Q: The target is an Lrp/AsnC ligand binding domain-containing protein from Phyllobacteriaceae: MKPVFVQLRCQPGKTYEVADALYKREIASELYSTSGDYDLLLKVYIEDGVDVGKFINDNVANIPGIVRSLTTLTFRAF

The starting antibody Fv is: VH: EVQLVQSGAEVKKPGASVKVSCKASGFIITAPFFHWVRQRPGQGLEWIGWIATYVGYPMFDPKFQGKARITVDASISTAYLELSRLRSDDTAVYYCSRRMAMYWGQGTLVTVSS VL: AVVMTQTPLSLPVTLGQPASISCKSSQSDVDSNGNNLFNWFQQRPGQSPKRLIYLVTIRDSGVPDRFSGSGSGTDFTLKISRVEAEDLGVYYCWQLFGDDDTFGQGTKLEIK

Predicted complex (target, then binder):
């Protein structure tokens, strides 16, 4: 099981609501507020054989207040 | 692989206490919550309460207030349920769960009999 | 406290036929931030519960597509399009409302 990272850009004033929703869904391994082009960095573990795109759409992208997201797959930890 | 492994079955007398453990093992991720649920013989699932892994205090269903205690040792990824003043109607299988009940432990039978 | 009421409590079925289970909450989910945190679980005899459907409609990995969830507000439904022998057992609805979890009473799916 490898981590997937998702960066989220939120509507102004909605970052805490989005973070709370992710927290209550219990999918976040780690969740940070960030500077720059995105507002949140989410680390999530997804079971082998699960469609990552579908998982993100079902569990993350449908949260109100998200403007856009960037999903980063990982291959190896050092 | 991620697993929730619970402690073994317990036999207790009325008035005693019991402490059940639930260890997350395998590829271990800090999840924010551990939930405890019981199932009495021939009956449905009853939510007992939950605890946030690092920060929060436990929250309980009102009927378990003052009867149940939930704690976490994050250094070993283990949650505990302690029940006090056991009665015969506390005989049940006790389950832990995580990730909005995606993962369930194997259950721990607690038998309370004189 | 929120009460989750399942109907029916016992559902006799013929294999190959559809089945439908209803779950109603006593309160609408006013504390949800745009989502109903509502799940369906299956418990086969002698086993731990298994999540089938989460967020009202989303099947977990490995759950057959004959299972579907629907609903909103206070009314939720689990449907099985064609019941198979492995589907026998007890089905529970569950909802997080605020900080409280609540299970329905269970619906036993059994052979007619």
């Amino acid at each position: 099981m490898k981590p997937v990272f998702v960066q989220l850009r939120c509507q102004p004033g909605k970052t805490y609501e989005v973070a709370d929703a992710l927290y209550k869904r219990e999918i976040a391994s780690e969740l940070y507020s960030t500077s720059g082009d995105y507002d949140l960095l989410l680390k999530v573990y997804i079971e082998d054989g699960v469609d990552v795109g579908k998982f993100i759409n079902d569990n993350v992208a449908n949260i109100p207040g998200i403007v856009r997201s960037l999903t980063t797959l990982t291959f190896r930890a050092f | 692989e991620v697993q929730l492994v619970q402690s073994g079955a317990e036999v207790k007398k009325p008035g005693a206490s019991v402490k059940v453990s639930c260890k997350a093992s395998g590829f271990i991720i800090t999840a924010p919550f551990f939930h405890w649920v019981r199932q009495r013989p021939g009956q449905g699932l009853e939510w007992i309460g939950w605890i946030a892994t690092y920060v929060g205090y436990p929250m309980f269903d009102p009927k378990f207030q003052g009867k149940a205690r939930i704690t976490v040792d994050a250094s070993i990824s283990t949650a505990y349920l302690e029940l006090s003043r056991l009665r015969s109607d506390d005989t049940a299988v006790y389950y832990c769960s995580r990730r909005m009940a995606m993962y369930w432990g194997q259950g721990t039978l607690v038998t309370v009999s004189s | 406290a929120v009460v989750m009421t399942q109907t029916p409590l016992s559902l006799p079925v013929t294999l190959g036929q559809p089945a439908s289970i209803s779950c109603k909450s006593s309160q609408s989910d006013v504390d949800s931030n745009g989502n109903n945190l509502f799940n369906w679980f299956q418990q086969r005899p002698g086993q731990s519960p298994k999540r089938l459907i989460y967020l009202v409609t989303i099947r977990d990995s490995g759950v057959p597509d004959r299972f579907s969830g629907s609903g909103s507000g206070t009314d939720f439904t689990l449907k099985i399009s064609r019941v198979e022998a492995e589907d026998l057992g007890v089905y529970y609805c569950w909802q997080l409302f605020g900080d409280d979890d609540t299970f329905g009473q269970g619906t036993k799916l059994e052979i007619k």

Where do they meet?

A: All structures and outcomes here are computed predictions, not measurements. Numbering is sequential along each chain. Binder residues carry HC or LC for heavy or light chain, and unmarked residues are the target's. The HC meets Met1, Glu26 and Glu47 in loops, plus helical Tyr23. The LC lies against helical Lys24, Arg25, Asp58 and Asn59. Each variant is compared with the parent, the best design so far.

Q: HC Pro32 grazes Ala28, and LC Leu37 rests on Lys24. Do HC P32Y and LC L37D make this a weaker binder?

A: Yes, it is predicted to be far weaker, so the parent stays. No reliable pose emerges. Tyrosine may crowd the loop, or aspartate may spoil nonpolar packing along the lysine, but their effects cannot be separated.

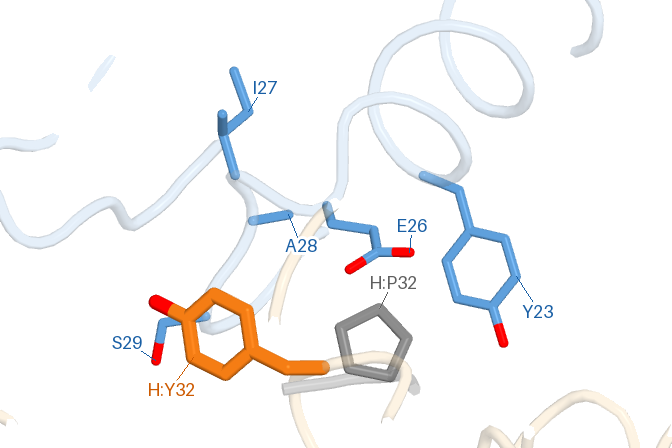
HC P32Y overlaid on the parent's pose near Tyr23, Glu26 and Ala28, with the old side chain gray, the new one orange and target residues blue. Here and below, any dashes link polar atoms that lie close in one sampled model; a bond that most other predictions lack is treated as absent in the text.

Q: LC Gly34 has no stable contact, while framework LC Tyr54 packs against and hydrogen-bonds to Asn59. Can you tell me whether LC G34R with LC Y54V damages the interface?

A: Binding likely suffers, and neither is kept. The pose is uncertain, though valine cannot supply tyrosine's hydrogen bond, which may contribute.

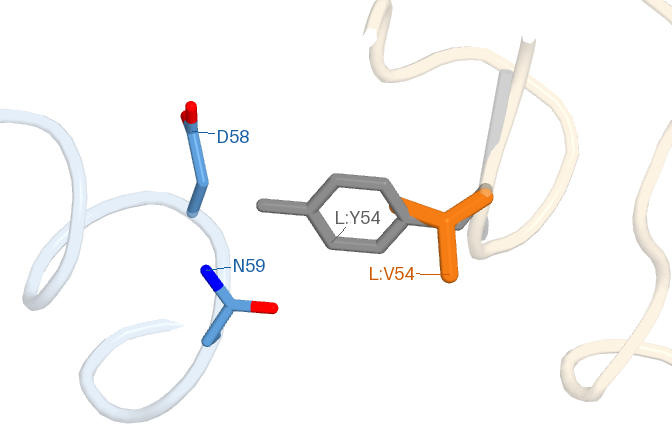
LC Y54V with Asp58 and Asn59.

Q: If LC G34Y, at that same uncontacted glycine, were the only difference, would binding remain the same?

A: Yes, predicted binding is about the same, and the parent stays. The tyrosine packs against and hydrogen-bonds to Lys24, and HC Ile28 reaches Met1, yet these additions bring no clear benefit.

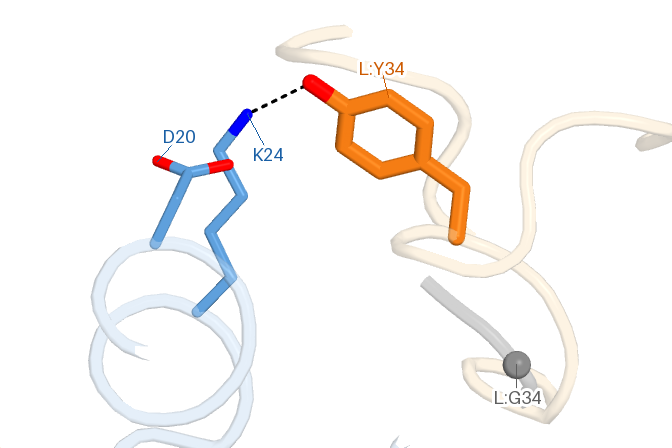
LC G34Y near Asp20 and Lys24, with the parent overlaid on the new pose.

Q: HC Arg99 makes a backbone hydrogen bond to Glu26, and LC Asn33 brushes Glu17 and Pro64. Estimate whether HC R99S with LC N33K improves, impairs or maintains binding.

A: It likely impairs binding greatly, and both are dropped. There is no dependable pose. Removing a long, positive side chain near acidic Glu26 is one possible cause.

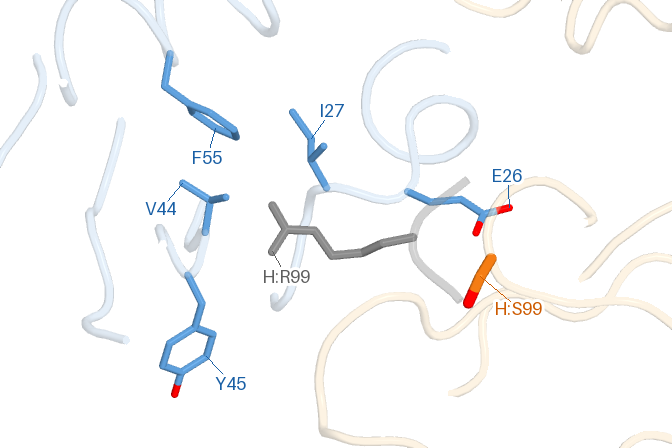
HC R99S with Glu26, Tyr45 and Phe55.

Q: HC Phe33, in CDR-H1, lies against Tyr23 and Glu26. Does HC F33R weaken binding?

A: No, predicted binding is stronger, and this becomes the parent. The arginine packs against Glu26, and LC Asn33 gains contact with Glu17. A positive side chain probably suits the glutamate better than a nonpolar ring does.

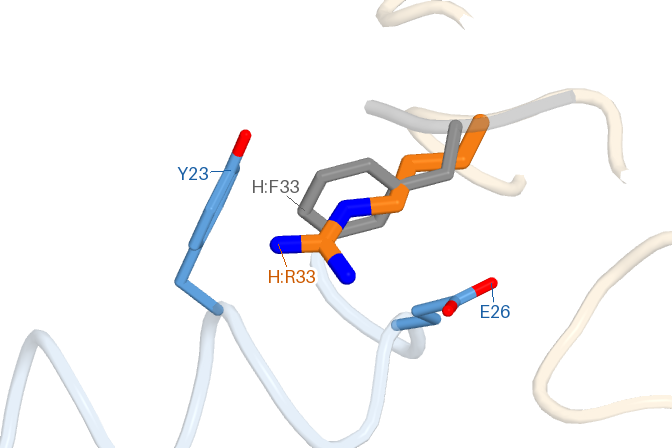
HC F33R with Tyr23 and Glu26.

Q: Would HC R33Y, replacing that arginine against Glu26, damage the interface?

A: Yes, binding likely suffers, so arginine stays. Tyrosine still touches Glu26 and hydrogen-bonds to the Ala28 backbone, but HC Thr30 loses Tyr45 and HC Pro32 loses Glu26. The new bond apparently cannot replace the charge and packing.

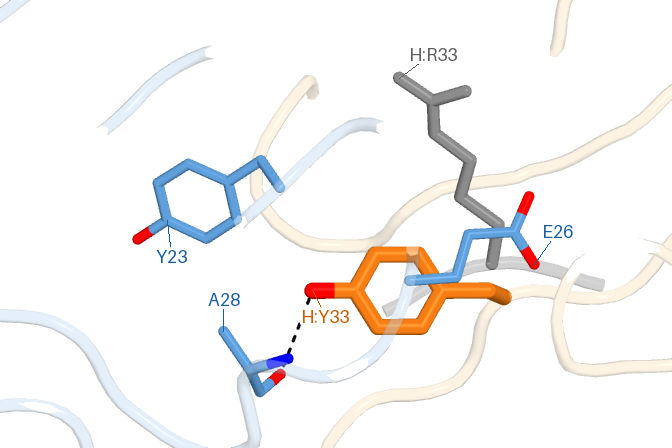
HC R33Y with Tyr23, Glu26 and Ala28.

Q: LC Leu37, in CDR-L1, sits against Lys24. With LC L37W alone, would binding stay the same?

A: No, it is predicted to fall sharply, and leucine is retained. No trustworthy pose results. The bulky indole may not fit where leucine does.

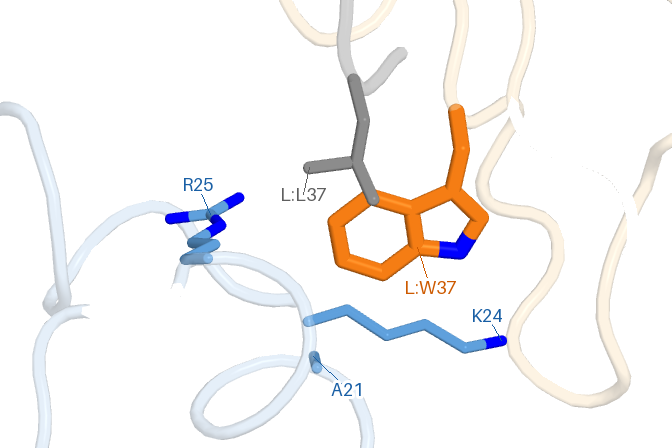
LC L37W with Ala21, Lys24 and Arg25.

Q: LC Asn35 hydrogen-bonds to Arg25, while LC Asn36 has no lasting contact. What is your estimate for LC N35G with LC N36T?

A: Binding likely improves, and both join the parent. LC Gly35 only skims Arg25 and LC Thr36 stays clear of the target, but the LC Gly34 backbone now hydrogen-bonds to Arg25. LC Asn33 loses Glu17, and LC Leu96 loses Lys24. The loop may settle better around the arginine, though neither mutation can be credited alone.

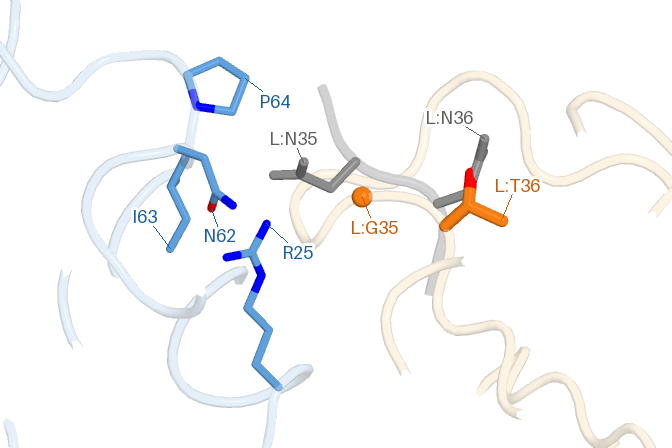
LC N35G and LC N36T with Arg25, Asn62, Ile63 and Pro64.

Q: HC Pro32 now rests on Glu26, and HC Met102 grazes Glu47. Do HC P32S and HC M102D make a weaker binder?

A: Yes, weaker in the prediction, so the parent stands. Neither new residue holds a contact. HC Arg98 gains a salt bridge to Glu47, among other shifts, but HC Arg99 loses a hydrogen bond to the Tyr45 backbone. Losing proline's rigidity or placing an acid near Glu47 could be responsible.

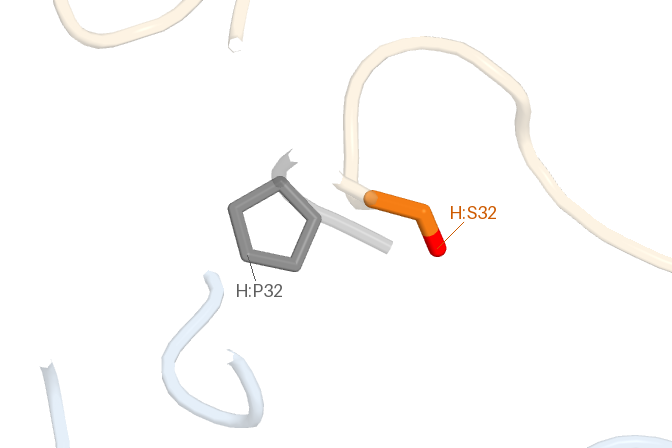
HC P32S, with the parent overlaid on the new pose and no target residue near enough to draw.

Q: HC Ile29 brushes Ser29, and HC Tyr54, in CDR-H2, leans on Tyr23. Can you say whether HC I29K with HC Y54T harms the interface?

A: It likely benefits binding instead, and both are carried forward. Neither new side chain keeps a target contact, but HC Phe27 gains Tyr45 and HC Thr30 gains Ser29, while HC Val2 loses Met1. The benefit may be indirect, through better seating of CDR-H1, and either mutation could supply it.

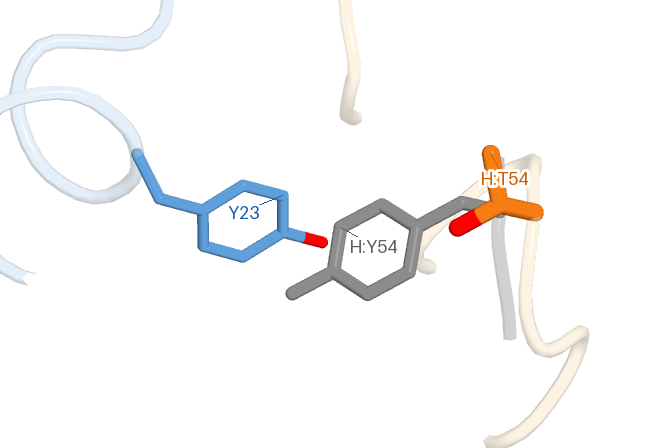
HC Y54T with Tyr23.

Q: HC Arg33 now touches Tyr23 and forms a salt bridge with Glu26, and the LC Gly34 backbone bonds to Arg25. With HC R33F and LC G34Y, would binding be unchanged?

A: No, it is expected to drop steeply, and neither is kept. The tyrosine preserves the backbone bond and touches Asp20, Ala21 and Lys24. Phenylalanine packs against Tyr23 and Glu26 without the salt bridge, while HC Thr30 loses Ser29 and HC Pro32 loses Tyr23. Those losses seem to outweigh the added packing.

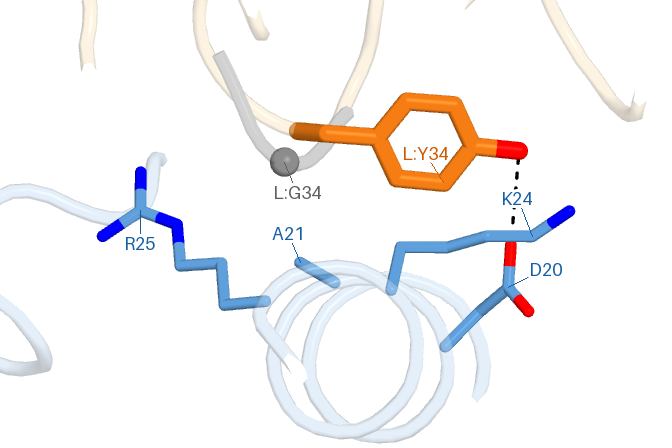
LC G34Y with Asp20, Ala21, Lys24 and Arg25.

Q: HC Ala52 only just reaches Tyr23. Estimate the effect of HC A52R together with HC R33F, which replaces the arginine paired with Glu26.

A: It likely impairs binding, so the parent remains. HC Arg52 packs against and hydrogen-bonds to Tyr23, but the salt bridge is gone, as is the packing of HC Met100 on Glu26 and HC Met102 on Glu47. A better hold on Tyr23 seems insufficient compensation.

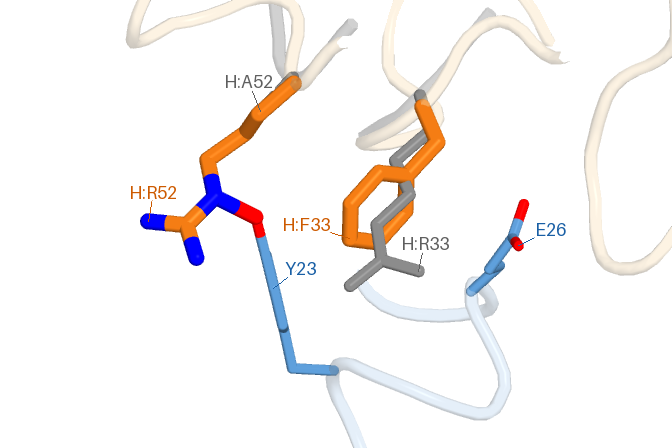
HC R33F and HC A52R with Tyr23 and Glu26.

Q: HC Ile28 has no consistent target contact. Does HC I28V weaken binding?

A: Yes, modelled binding is weaker, and isoleucine stays. Valine makes no contact either. HC Phe27 gains Ile46, but HC Thr30 and HC Pro32 let go of Ser29 and Tyr23, respectively. Isoleucine's extra methyl group may help support the shape of CDR-H1.

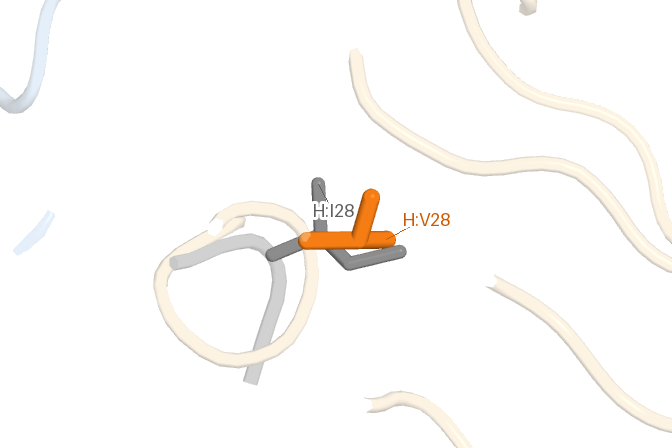
HC I28V, with no target residue near enough to draw.

Q: LC Asn33 rests on Glu17 in this parent. Would LC N33D, combined with HC I28V at that noncontacting isoleucine, damage the interface?

A: Yes, binding likely suffers, and both are discarded. The aspartate sits close to Asp20, where like charges may repel, and the same CDR-H1 contacts disappear. Since HC I28V is unfavorable alone, the aspartate's share is unclear.

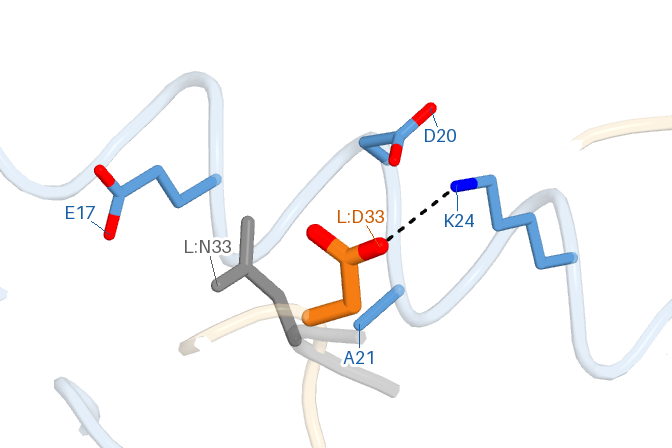
LC N33D with Glu17, Asp20, Ala21 and Lys24.

Q: If HC R33F were the only change, removing the arginine against Tyr23 and Glu26, would binding hold?

A: No, it is predicted to decrease greatly, so arginine stays. The ring touches both residues, but the salt bridge vanishes, along with the HC Thr30 contacts to Ser29 and the HC Pro32 contact to Tyr23. This suggests that the charge pair also anchors the surrounding loop.

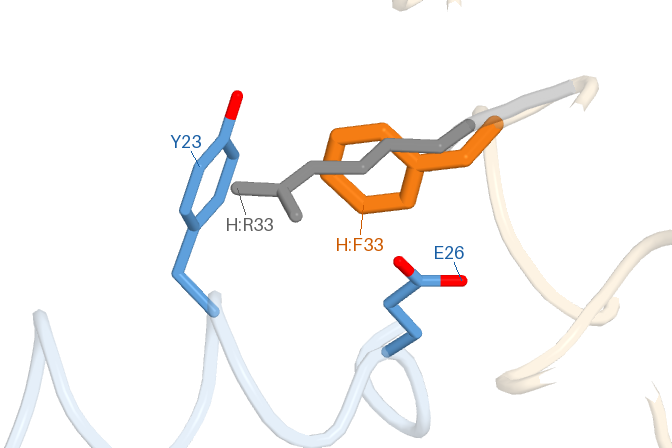
HC R33F with Tyr23 and Glu26.

Q: LC Leu96, in CDR-L3, grazes Glu26, the partner of HC Arg33. Would HC R33F with LC L96K improve, impair or maintain binding?

A: It likely impairs binding, and the parent is unchanged. LC Lys96 forms its own salt bridge with Glu26, but the same contacts to Ser29 and Tyr23 are lost. The setback is smaller than with HC R33F alone, so a positive charge from the LC may partly substitute.

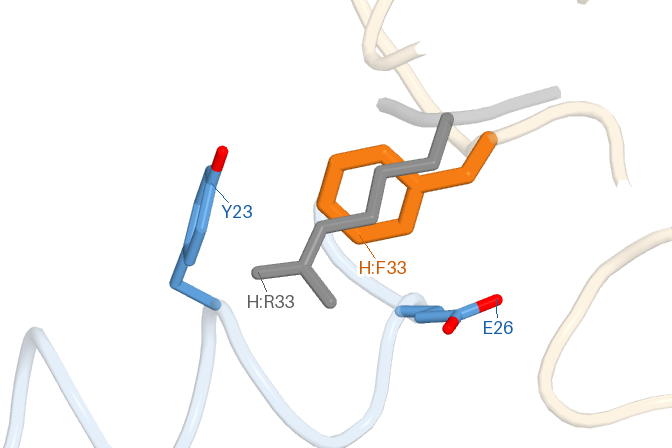
HC R33F in the paired variant, with Tyr23 and Glu26.

Q: HC Arg99, in CDR-H3, hydrogen-bonds to the Tyr45 backbone. Does HC R99N make a weaker binder?

A: Yes, it is predicted to, and it is not adopted. Asparagine merely brushes Glu26, and HC Met102 loses Glu47. The shorter side chain probably cannot span the distance to Tyr45.

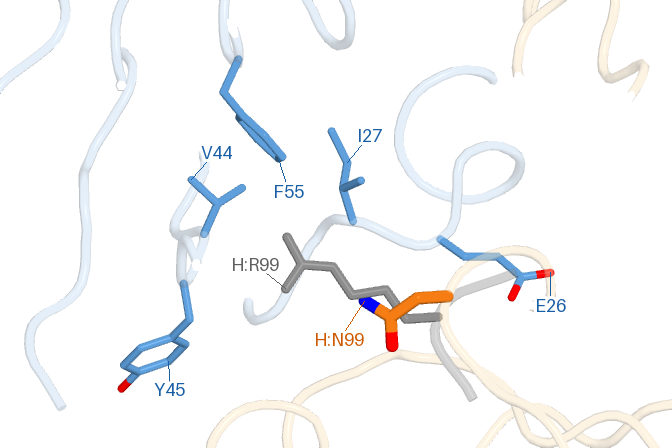
HC R99N with Glu26, Val44, Tyr45 and Phe55.

Q: LC Gly34 holds Arg25 through its backbone. Can you tell me whether LC G34Y alone damages this parent's interface?

A: Binding likely suffers, so glycine stays. Tyrosine keeps the bond and lies against Ala21 and Lys24, and HC Arg99 gains Phe55, but HC Thr30 loses Ser29 and HC Met102 loses Glu47. This mutation is neutral in the starting design. Here the ring may shift the binder enough to disturb HC contacts acquired since.

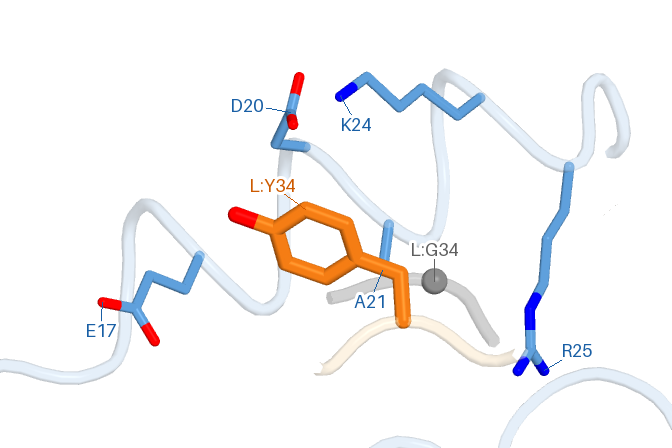
LC G34Y with Ala21, Lys24 and Arg25.

Q: Which design comes out best overall?

A: The one carrying HC I29K, F33R and Y54T with LC N35G and N36T. Its predicted binding is far better than the starting design's, and its interface is modelled with confidence.

Its sequence is: VH: EVQLVQSGAEVKKPGASVKVSCKASGFIKTAPRFHWVRQRPGQGLEWIGWIATTVGYPMFDPKFQGKARITVDASISTAYLELSRLRSDDTAVYYCSRRMAMYWGQGTLVTVSS VL: AVVMTQTPLSLPVTLGQPASISCKSSQSDVDSNGGTLFNWFQQRPGQSPKRLIYLVTIRDSGVPDRFSGSGSGTDFTLKISRVEAEDLGVYYCWQLFGDDDTFGQGTKLEIK

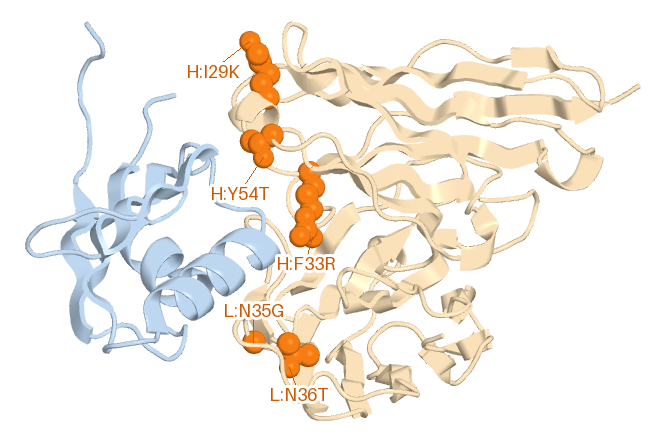
The whole final complex, with the target pale blue, the binder pale orange and side chains that differ from the start as orange spheres.

Q: What does this target want from a binder?

A: The predictions favor a positive partner for Glu26, best supplied by arginine at HC 33, with hydrogen bonds from HC His35 and the HC Met100 backbone. Around it they favor a closely seated CDR-H1: aromatic HC Phe27 against Met1, Tyr45 and Glu47, small polar HC Thr30 on Ser29, and HC Pro32 against Tyr23 and Glu26. In CDR-H3, long HC Arg99 reaches the Tyr45 backbone, while HC Met102 and HC Tyr103 meet Glu47.

Along the helices, the favored design uses aliphatic LC Leu37, LC Leu55 and LC Ile58 against Lys24, Arg25 and Asp58, respectively. LC Tyr54 hydrogen-bonds to Asn59, and a glycine-rich CDR-L1 offers its backbone to Arg25. Several of these positions are never varied alone, so their preferences are less certain.

The predictions argue against phenylalanine or tyrosine at HC 33, tryptophan at LC 37, tyrosine at LC 34 in the final loop, and shortening HC Arg99 or HC Ile28. More tentatively, they disfavor acids near Asp20 or Glu47. An added contact is no guarantee of better predicted binding, especially when the network around Glu26 and Ser29 loosens in exchange.